Swaps in an antibody Fv against a bacterial DUF2132 domain-containing protein

Target: MNDNNRESNQINNPLHGVRLIDMLEYLVNYYGWNSLGAKININSFNNNPSINSSLKFLRKTDWARKKVEDLYIRTKERES

Starting Fv, with VH and VL each numbered sequentially: VH: QVQLQESGPGLVKPSQTLSLTCSFSGFPFSEDDYIIGWIRQPSGKGLEWLAYIEWDGDTDYNPSLKSRLTISKDTSKNQVSLKITSVTAADTAVYFCARREDDAAAYWGQGTLVTVSS VL: DIQMTQSTSSLSASVGDRVTITCRASQRGYSSVAWYQQKPGKAVKLLIYYVSNLQSGVPSRFSGSGSGTDYTLTISSLQQEDFATYFCQQSDNWRITFGQGTKLEIK

The two are predicted to dock like this:
């Protein structure tokens, strides 16, 4: 069937060895809070943001965490 | 290297309070990185998470057990403690402490058996 | 609550076999899935986190895959030291739930 559609990129997994805090710190350094909050519209990025408060929210909120992970991957691809 | 070691009473009588201590070493304790918790396993059965505590004191409890659980920490001693009140035979298990990293328990102790018996 | 089911409680295999252990979530979600190895009298060992990421120090013969509700742990060439009980685990909005375990026994 669709072998080309299989998930096959474990060797090149961009999240291997990367913790959520590392992703968040990278994105905040790259975009800044204002741009990050515009790209991912969650309260913790837009109201008195901090690494600690955002990390706690993302850990407990899978849909928001997935958006951060996806943005991290896209941003890393642009940088390389 | 990360090490965790559980300490407990071995035997506890029904209706008493079970107290457990996790001592840990081998990693810097920093504000954003470390979540220590407890998981138990009754004999021949599956694993059940109980509670976590973060370095800043925030806690999360298994809702089915929350009314009987208290997790606390002593950062000066690198210790995390768990109390379970009003124990019954159903609380007989091996108790593990573990360090949670994001969504997984990355490091575990070897476990300590606690038996609840009259 | 999302529940994790390992339909096979015990599995027999020989050294050198390719072994697949399965785990099914009760509903589709954004969950992170991990796999653990447990041997009697030893600390539980994390093998795989976030579905497919190999934990540091774990041999490359272990791999994880899956999506939606269906997840697998694969051991590509079984070694003597791999006879153990294997648990899957999901995290759904911070809540951890474990599968019942699959005991891998020597044939």
């Amino acid at each position: 069937m669709n072998d080309n559609n299989r998930e096959s990129n474990q060797i090149n997994n961009p999240l291997h060895g990367v913790r959520l805090i590392d992703m968040l710190e990278y994105l905040v350094n790259y975009y800044g809070w204002n741009s990050l909050g515009a790209k991912i519209n969650i309260n913790s990025f837009n109201n008195n943001p901090s690494i600690n408060s955002s990390l706690k929210f993302l850990r407990k909120t899978d849909w928001a965490r997935k958006k951060v992970e996806d943005l991290y991957i896209r941003t890393k691809e642009r940088e390389s | 290297q990360v090490q965790l070691q559980e300490s407990g009473p071995g035997l506890v009588k029904p209706s008493q309070t079970l107290s457990l201590t996790c001592s840990f070493s081998g990693f810097p304790f920093s504000e954003d990185d470390y979540i220590i918790g407890w998981i138990r396993q009754p004999s021949g059965k599956g694993l059940e998470w109980l509670a976590y505590i973060e370095w800043d004191g925030d806690t999360d409890y298994n809702p089915s057990l929350k009314s009987r659980l208290t997790i606390s920490k002593d950062t000066s001693k690198n210790q995390v403690s768990l109390k379970i009140t009003s124990v019954t035979a159903a609380d007989t298990a091996v108790y593990f402490c573990a360090r949670r990293e994001d969504d997984a328990a990355a490091y575990w102790g070897q476990g300590t058996l606690v038996t609840v018996s009259s | 609550d999302i529940q994790m089911t390992q339909s096979t409680s015990s599995l027999s295999a020989s050294v050198g076999d390719r072994v697949t252990i399965t785990c099914r979530a009760s509903q589709r979600g954004y969950s992170s899935v991990a796999w653990y190895q447990q041997k009697p009298g030893k600390a539980v060992k994390l093998l795989i986190y976030y579905v497919s990421n190999l934990q540091s120090g774990v041999p490359s013969r272990f791999s994880g895959s899956g999506s939606g509700t269906d997840y697998t742990l694969t051991i590509s060439s079984l070694q003597q030291e791999d006879f153990a009980t294997y648990f899957c685990q999901q995290s759904d909005n911070w809540r951890i739930t474990f599968g019942q375990g699959t005991k891998l026994e020597i044939k």

The structures and binding effects described here may be plausible, but all were computed rather than measured.

The first variant swapped D to A at position 32 of VH, and in VL, S to Y at position 52 and W to G at position 94. VH D32 had grazed the target's I21, N52 and R59, VL S52 had no lasting contact, and VL W94 lay against target R59 and K60. The predicted effect was strongly positive, and this became the parent sequence. VL Y52 rested on target S8, VL G94 made a backbone-to-backbone hydrogen bond with target R59, and VH E54 gained a salt bridge to that arginine. Removing the tryptophan may have let the backbones approach, though no swap was tested alone.

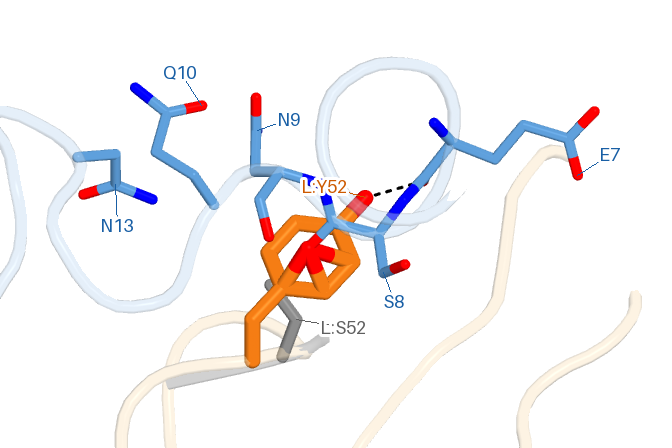
VL S to Y at position 52 near target S8, Q10 and N13, with the old side chain gray, the new orange and the target blue. The close-ups each come from a single predicted structure, whose polar contacts are dashed; the text goes by what most predictions agree on, which may be fewer bonds.

Next came three VH swaps: E to T at position 31, D to I at position 33 and A to D at position 106. Only VH D33 had steady contacts, including a salt bridge to target R19 and packing against I21. The predicted effect was positive, making this the new parent sequence. VH I33 lay against target I21, while neighbouring VH A32 settled onto target N52 and L55. A hydrophobic side chain probably suited target I21 better than a charge did.

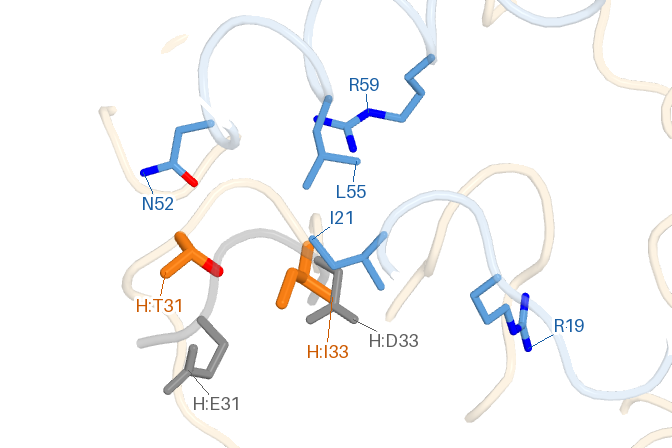
VH D to I at position 33 and E to T at position 31, near target R19, I21 and N52.

One variant combined VH T to N at position 31 and I to D at position 33 with VL N to T at position 53. The old residues had respectively brushed target N52, covered I21, and hydrogen-bonded to N13 and L15. A large negative effect was predicted. VH D33 and VL T53 made only glancing contacts, so lost hydrophobic packing was a plausible cause.

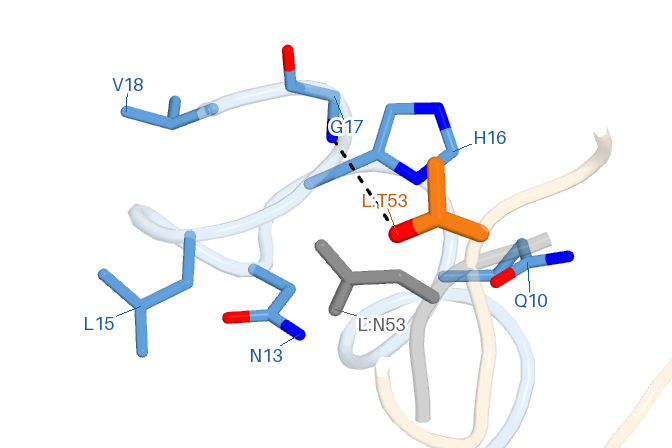
VL N to T at position 53, near target N13, L15 and H16.

Within VL, another swapped Y to F at position 50, N to H at position 53 and G to R at position 94. These residues had hydrogen-bonded to target L20 and R65, N13 and L15, and R59, respectively. The predicted effect was strongly negative, with no reliable binding arrangement to inspect. A long cation at VL position 94 may have fitted poorly beside target R59 and K60.

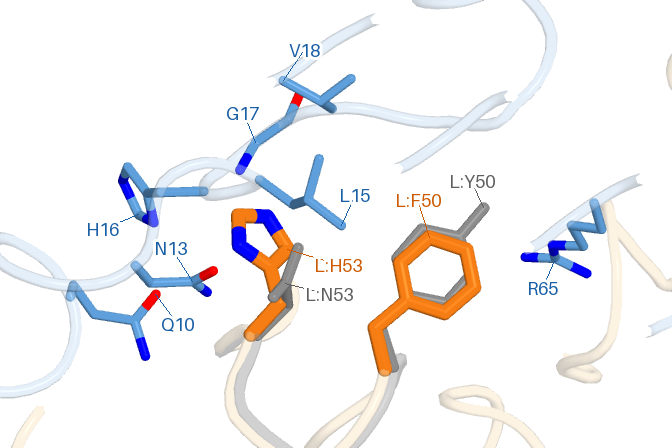
VL N to H at position 53 and Y to F at position 50, overlaid on the parent pose near target N13, L15 and R65.

VH D to Y at position 58 came with VL S to A at position 32 and Y to N at position 52. VH D58 had formed a salt bridge with target K56, VL S32 had skimmed target R65, and the VL Y52 backbone had bonded to target Q10. Their predicted effect was sharply negative. The Fv could not be placed with confidence, perhaps partly because a charge pair was gone.

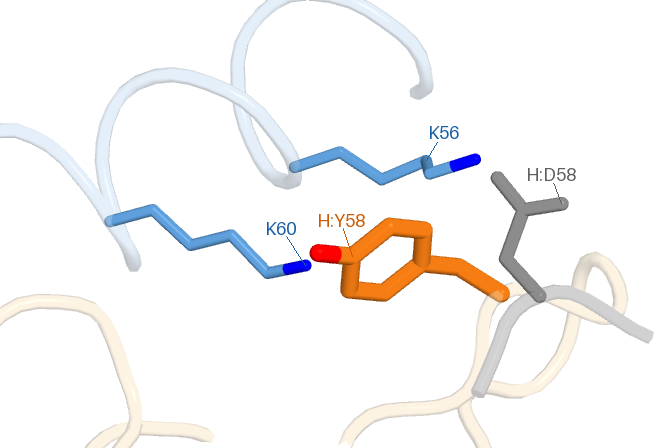
VH D to Y at position 58, overlaid on the parent pose near target K56 and K60.

VH D to Y at position 58 was also tried with VH T to N at position 31 and VL S to V at position 91, sites that had lightly touched target N52 and D62. The predicted effect was strongly negative, and the placement was again uncertain. The shared swap suggested that the bridge to target K56 mattered.

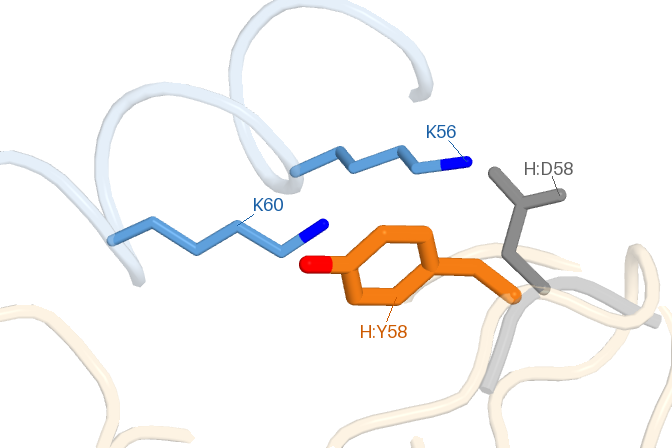
VH D to Y at position 58, beside target K56 and K60.

The next swaps were VH D to L at position 103, and VL V to L at position 33 and D to K at position 92. VH D103 had paired with target R65, VL V33 had no steady partner, and VL D92 sat near the like-charged target D62. The predicted effect was roughly neutral, and the parent sequence stayed. VH L103 packed against target R59 and R65, possibly offsetting its lost salt bridge and the loss of nearby bonds to target R19 and L20.

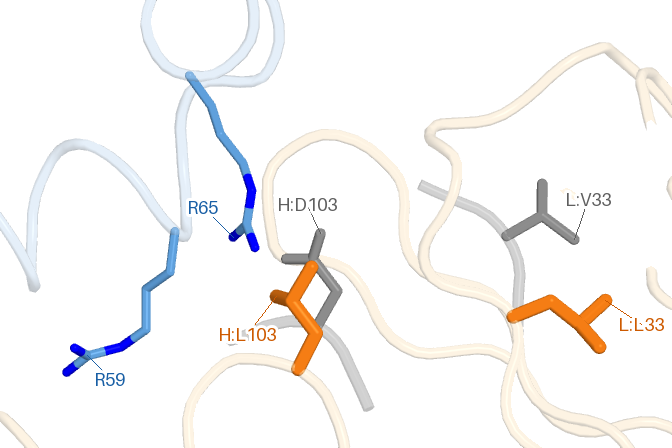
VH D to L at position 103 and VL V to L at position 33, with target R59 and R65.

Another variant joined VH E to Q at position 101 to VL Y to F at position 50 and N to P at position 53. VH E101 had a salt bridge to target R19, and the VL pair hydrogen-bonded to target L20, R65, N13 and L15. With an essentially neutral predicted effect, it was not carried forward. VH Q101 kept the packing and backbone bond to target R19, VL F50 made only light contacts, and VL P53 leaned on target L15. The lost polar contacts therefore seemed replaceable.

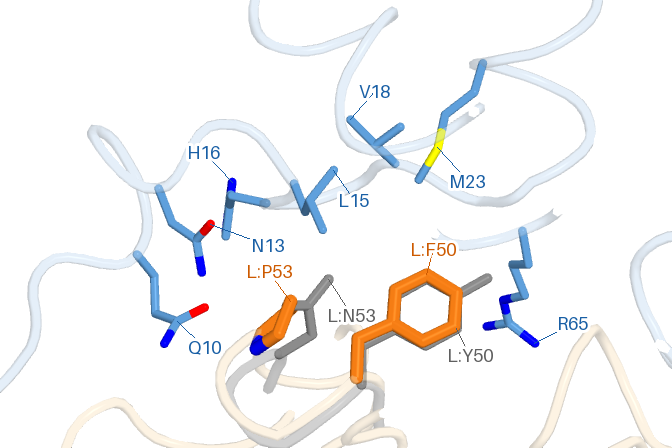
VL Y to F at position 50 and N to P at position 53, near target L15, V18 and R65.

VH E to D at position 54 accompanied VL Y to P at position 49 and N to S at position 53. VH E54 had bridged to target R59, framework residue VL Y49 lay against target R19, and VL N53 bonded to target N13 and L15. The predicted effect was heavily negative. The Fv shifted, VH D54 paired with target K56 instead, and VL P49 lost contact. Proline may have disturbed the framework supporting the adjacent loop.

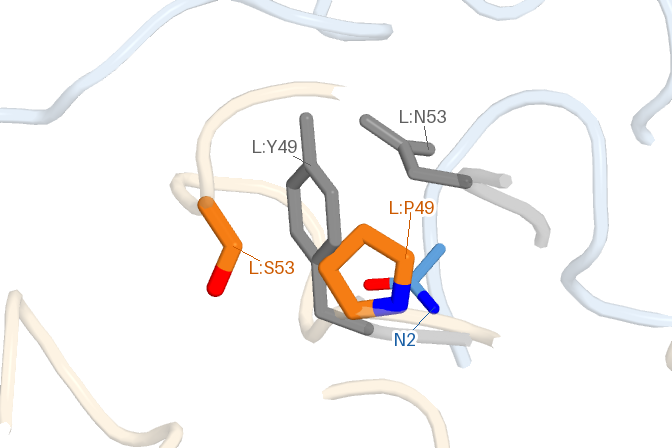
VL N to S at position 53 and Y to P at position 49, with target N2 and the old binder overlaid on the new pose.

Then came VH T to Q at position 31 and I to Y at position 33, with VL Y to N at position 52, at sites touching target N52, I21 and Q10, respectively. A strongly negative effect was predicted. VH Y33 still met target I21, but VH A32 lost contacts with target N52 and L55, and VH E54 lost its salt bridge. The larger ring perhaps displaced its loop.

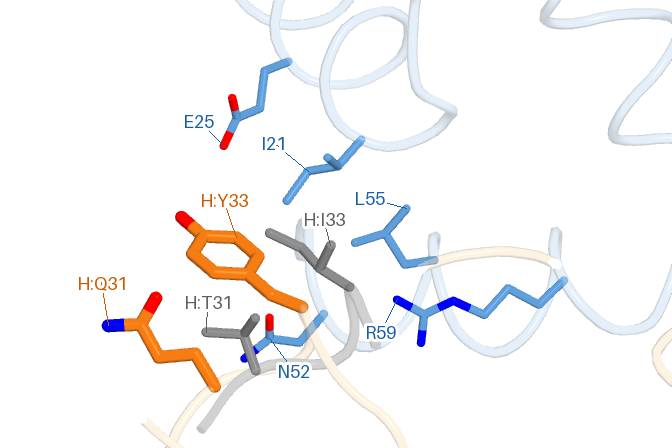
VH I to Y at position 33 and T to Q at position 31, near target I21, N52 and L55.

In VH alone, a variant swapped I to D at position 33, E to D at position 101 and D to G at position 103, replacing partners of target I21, R19 and R65. Its predicted effect was large and negative. VH D33 only skimmed target I21, VH D101 bonded to target R59 through its backbone, and VH G103 held nothing. Weakening several sites together probably cost too much.

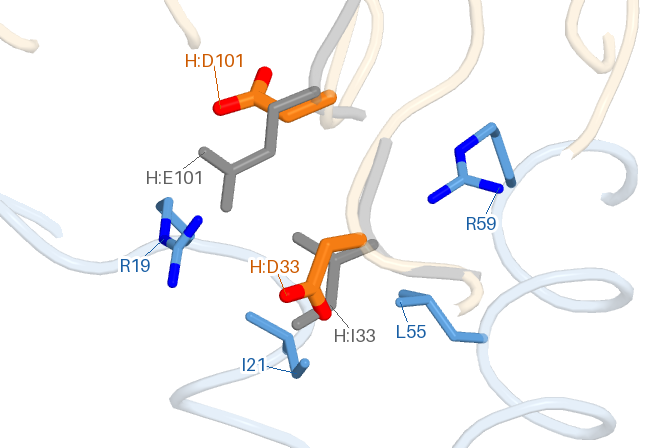
VH E to D at position 101 and I to D at position 33, near target R19, I21 and R59.

VH A to D at position 32 and I to D at position 33 were combined with VL Y to S at position 52. The VH pair had rested on target N52, L55 and I21, and VL Y52 had bonded to target Q10. The predicted effect was strongly negative. VH D33 regained its bridge to target R19, but packing against target I21 and L55 disappeared, as did that of VH W55. This partly hydrophobic patch apparently disfavored acids.

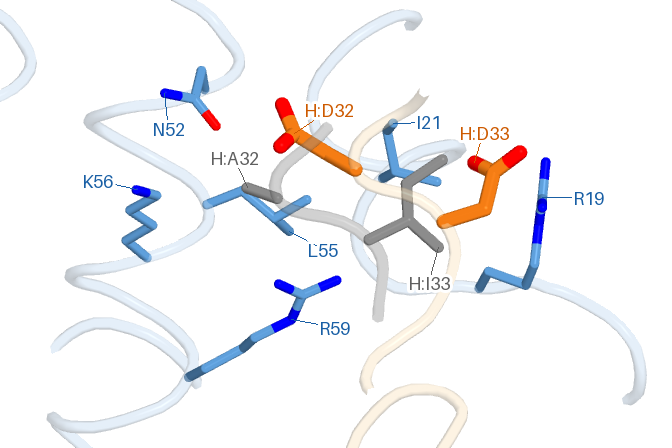
VH A to D at position 32 and I to D at position 33, near target R19, I21 and L55.

A further variant carried VH A to D at position 32, with VL S to R at position 32 and Y to R at position 50. VH A32 had nestled against target N52 and L55, and both VL residues had touched target R65. Prediction gave a sharply negative effect. VL R32 formed salt bridges with target D62 and E69, but both new arginines sat near target R65. Repulsion and the lost alanine packing may have outweighed the gains.

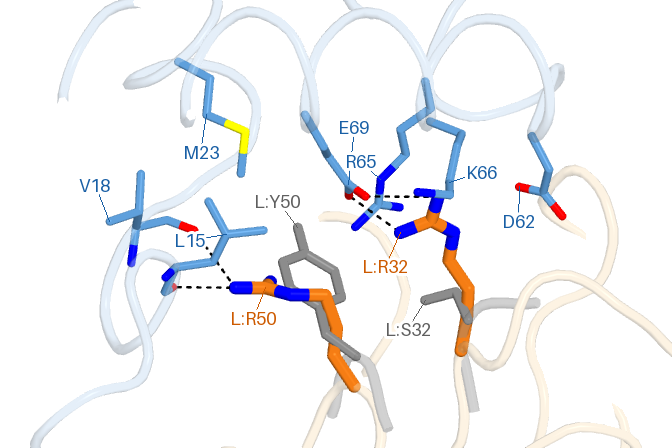
VL Y to R at position 50 and S to R at position 32, near target D62, R65 and E69.

VH A to G at position 32 and W to Y at position 55 came with VL N to S at position 53. The VH residues had packed against target N52, L55 and K56, while VL N53 bonded to target N13 and L15. The predicted effect was about neutral, leaving the parent sequence in place. VH G32 kept a backbone bond to target R59, VH Y55 still met target N52, and VL S53 bonded to target G17, which likely preserved enough of the fit.

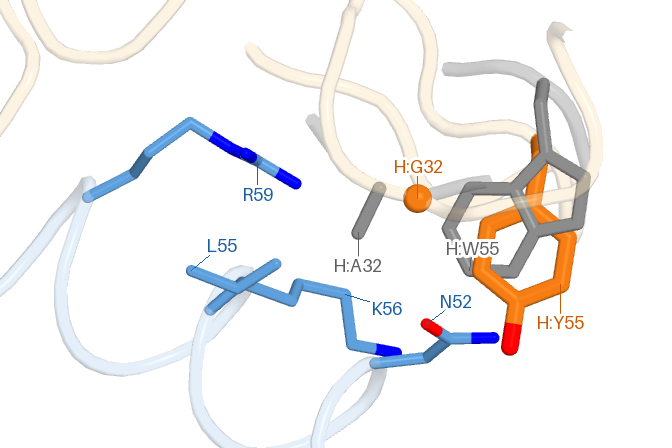
VH A to G at position 32 and W to Y at position 55, near target N52, K56 and R59.

Three swaps restored starting residues: VH T to E at position 31, and VL Y to S at position 52 and G to W at position 94. The outgoing residues had contacted target N52, Q10 and R59. The predicted effect was strongly negative, and no dependable complex emerged. As with arginine, bulk at VL position 94 may have hindered the backbone's approach.

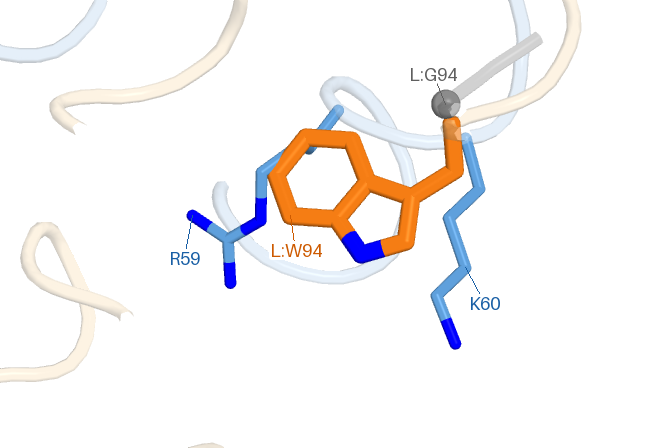
VL G to W at position 94, overlaid on the parent pose near target R59 and K60.

Another set was VH A to Y at position 32 and D to A at position 106, plus VL N to D at position 93. These sites had respectively packed against target N52 and L55, grazed R19, and bonded to D62. Together their predicted effect was heavily negative. VH Y32 found no steady contact, while VL D93 kept its bonds but brought a like charge beside target D62. Either excess bulk or repulsion could have contributed.

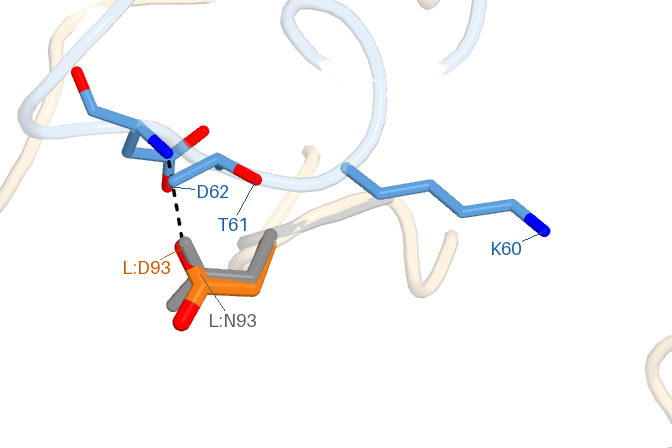
VL N to D at position 93, near target K60, T61 and D62.

VH I to D at position 35 was tried with VL Y to N at position 30 and L to D at position 54. VH I35 had leaned on target R59, VL Y30 had spanned target D62, R65, K66 and E69, and VL L54 had brushed target Q10. The predicted effect was strongly negative. VH D35 gained a bridge to target R59, but VL G94 lost its bond there, and VL N30 merely grazed target K66. Losing the broad aromatic contact was a likely cost.

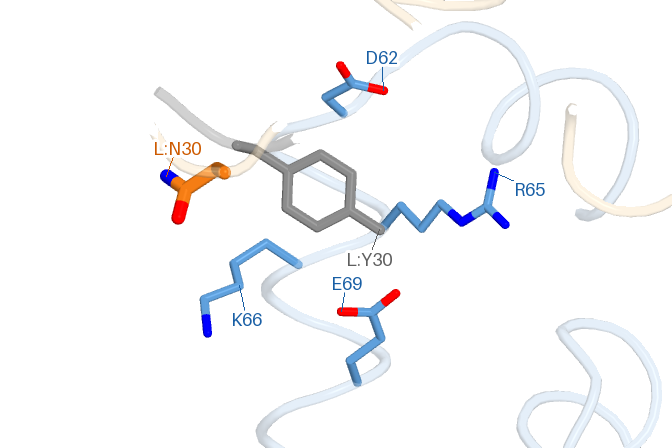
VL Y to N at position 30, near target D62, R65, K66 and E69.

The best design overall was the second variant, with a confidently modelled interface and a strongly positive predicted effect relative to the start. It carried VH T31, A32, I33 and D106, and VL Y52 and G94.

Final Fv: VH: QVQLQESGPGLVKPSQTLSLTCSFSGFPFSTAIYIIGWIRQPSGKGLEWLAYIEWDGDTDYNPSLKSRLTISKDTSKNQVSLKITSVTAADTAVYFCARREDDAADYWGQGTLVTVSS VL: DIQMTQSTSSLSASVGDRVTITCRASQRGYSSVAWYQQKPGKAVKLLIYYVYNLQSGVPSRFSGSGSGTDYTLTISSLQQEDFATYFCQQSDNGRITFGQGTKLEIK

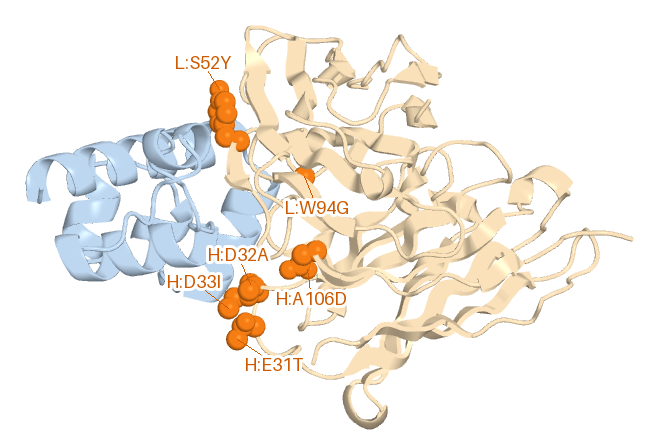
The final complex, with the target pale blue, the binder pale orange and side chains changed from the start as orange spheres.

Although grouped swaps left individual roles uncertain, the predictions favored a small residue at VH position 32 against target N52 and L55, isoleucine at VH position 33 against target I21, and acidic VH E54 and D58 facing target R59 and K56. In VL, they favored tyrosine at position 30 along the target's D62 to E69 helix, tyrosines at positions 49 and 52 by target R19 and Q10, and glycine at position 94 against the target's R59 backbone. VH positions 55, 101 and 103 and VL positions 50 and 53 tolerated some change. The predictions argued against aspartate or tyrosine at VH positions 32 and 33, bulk at VL position 94, and new like charges beside target D62 or R65.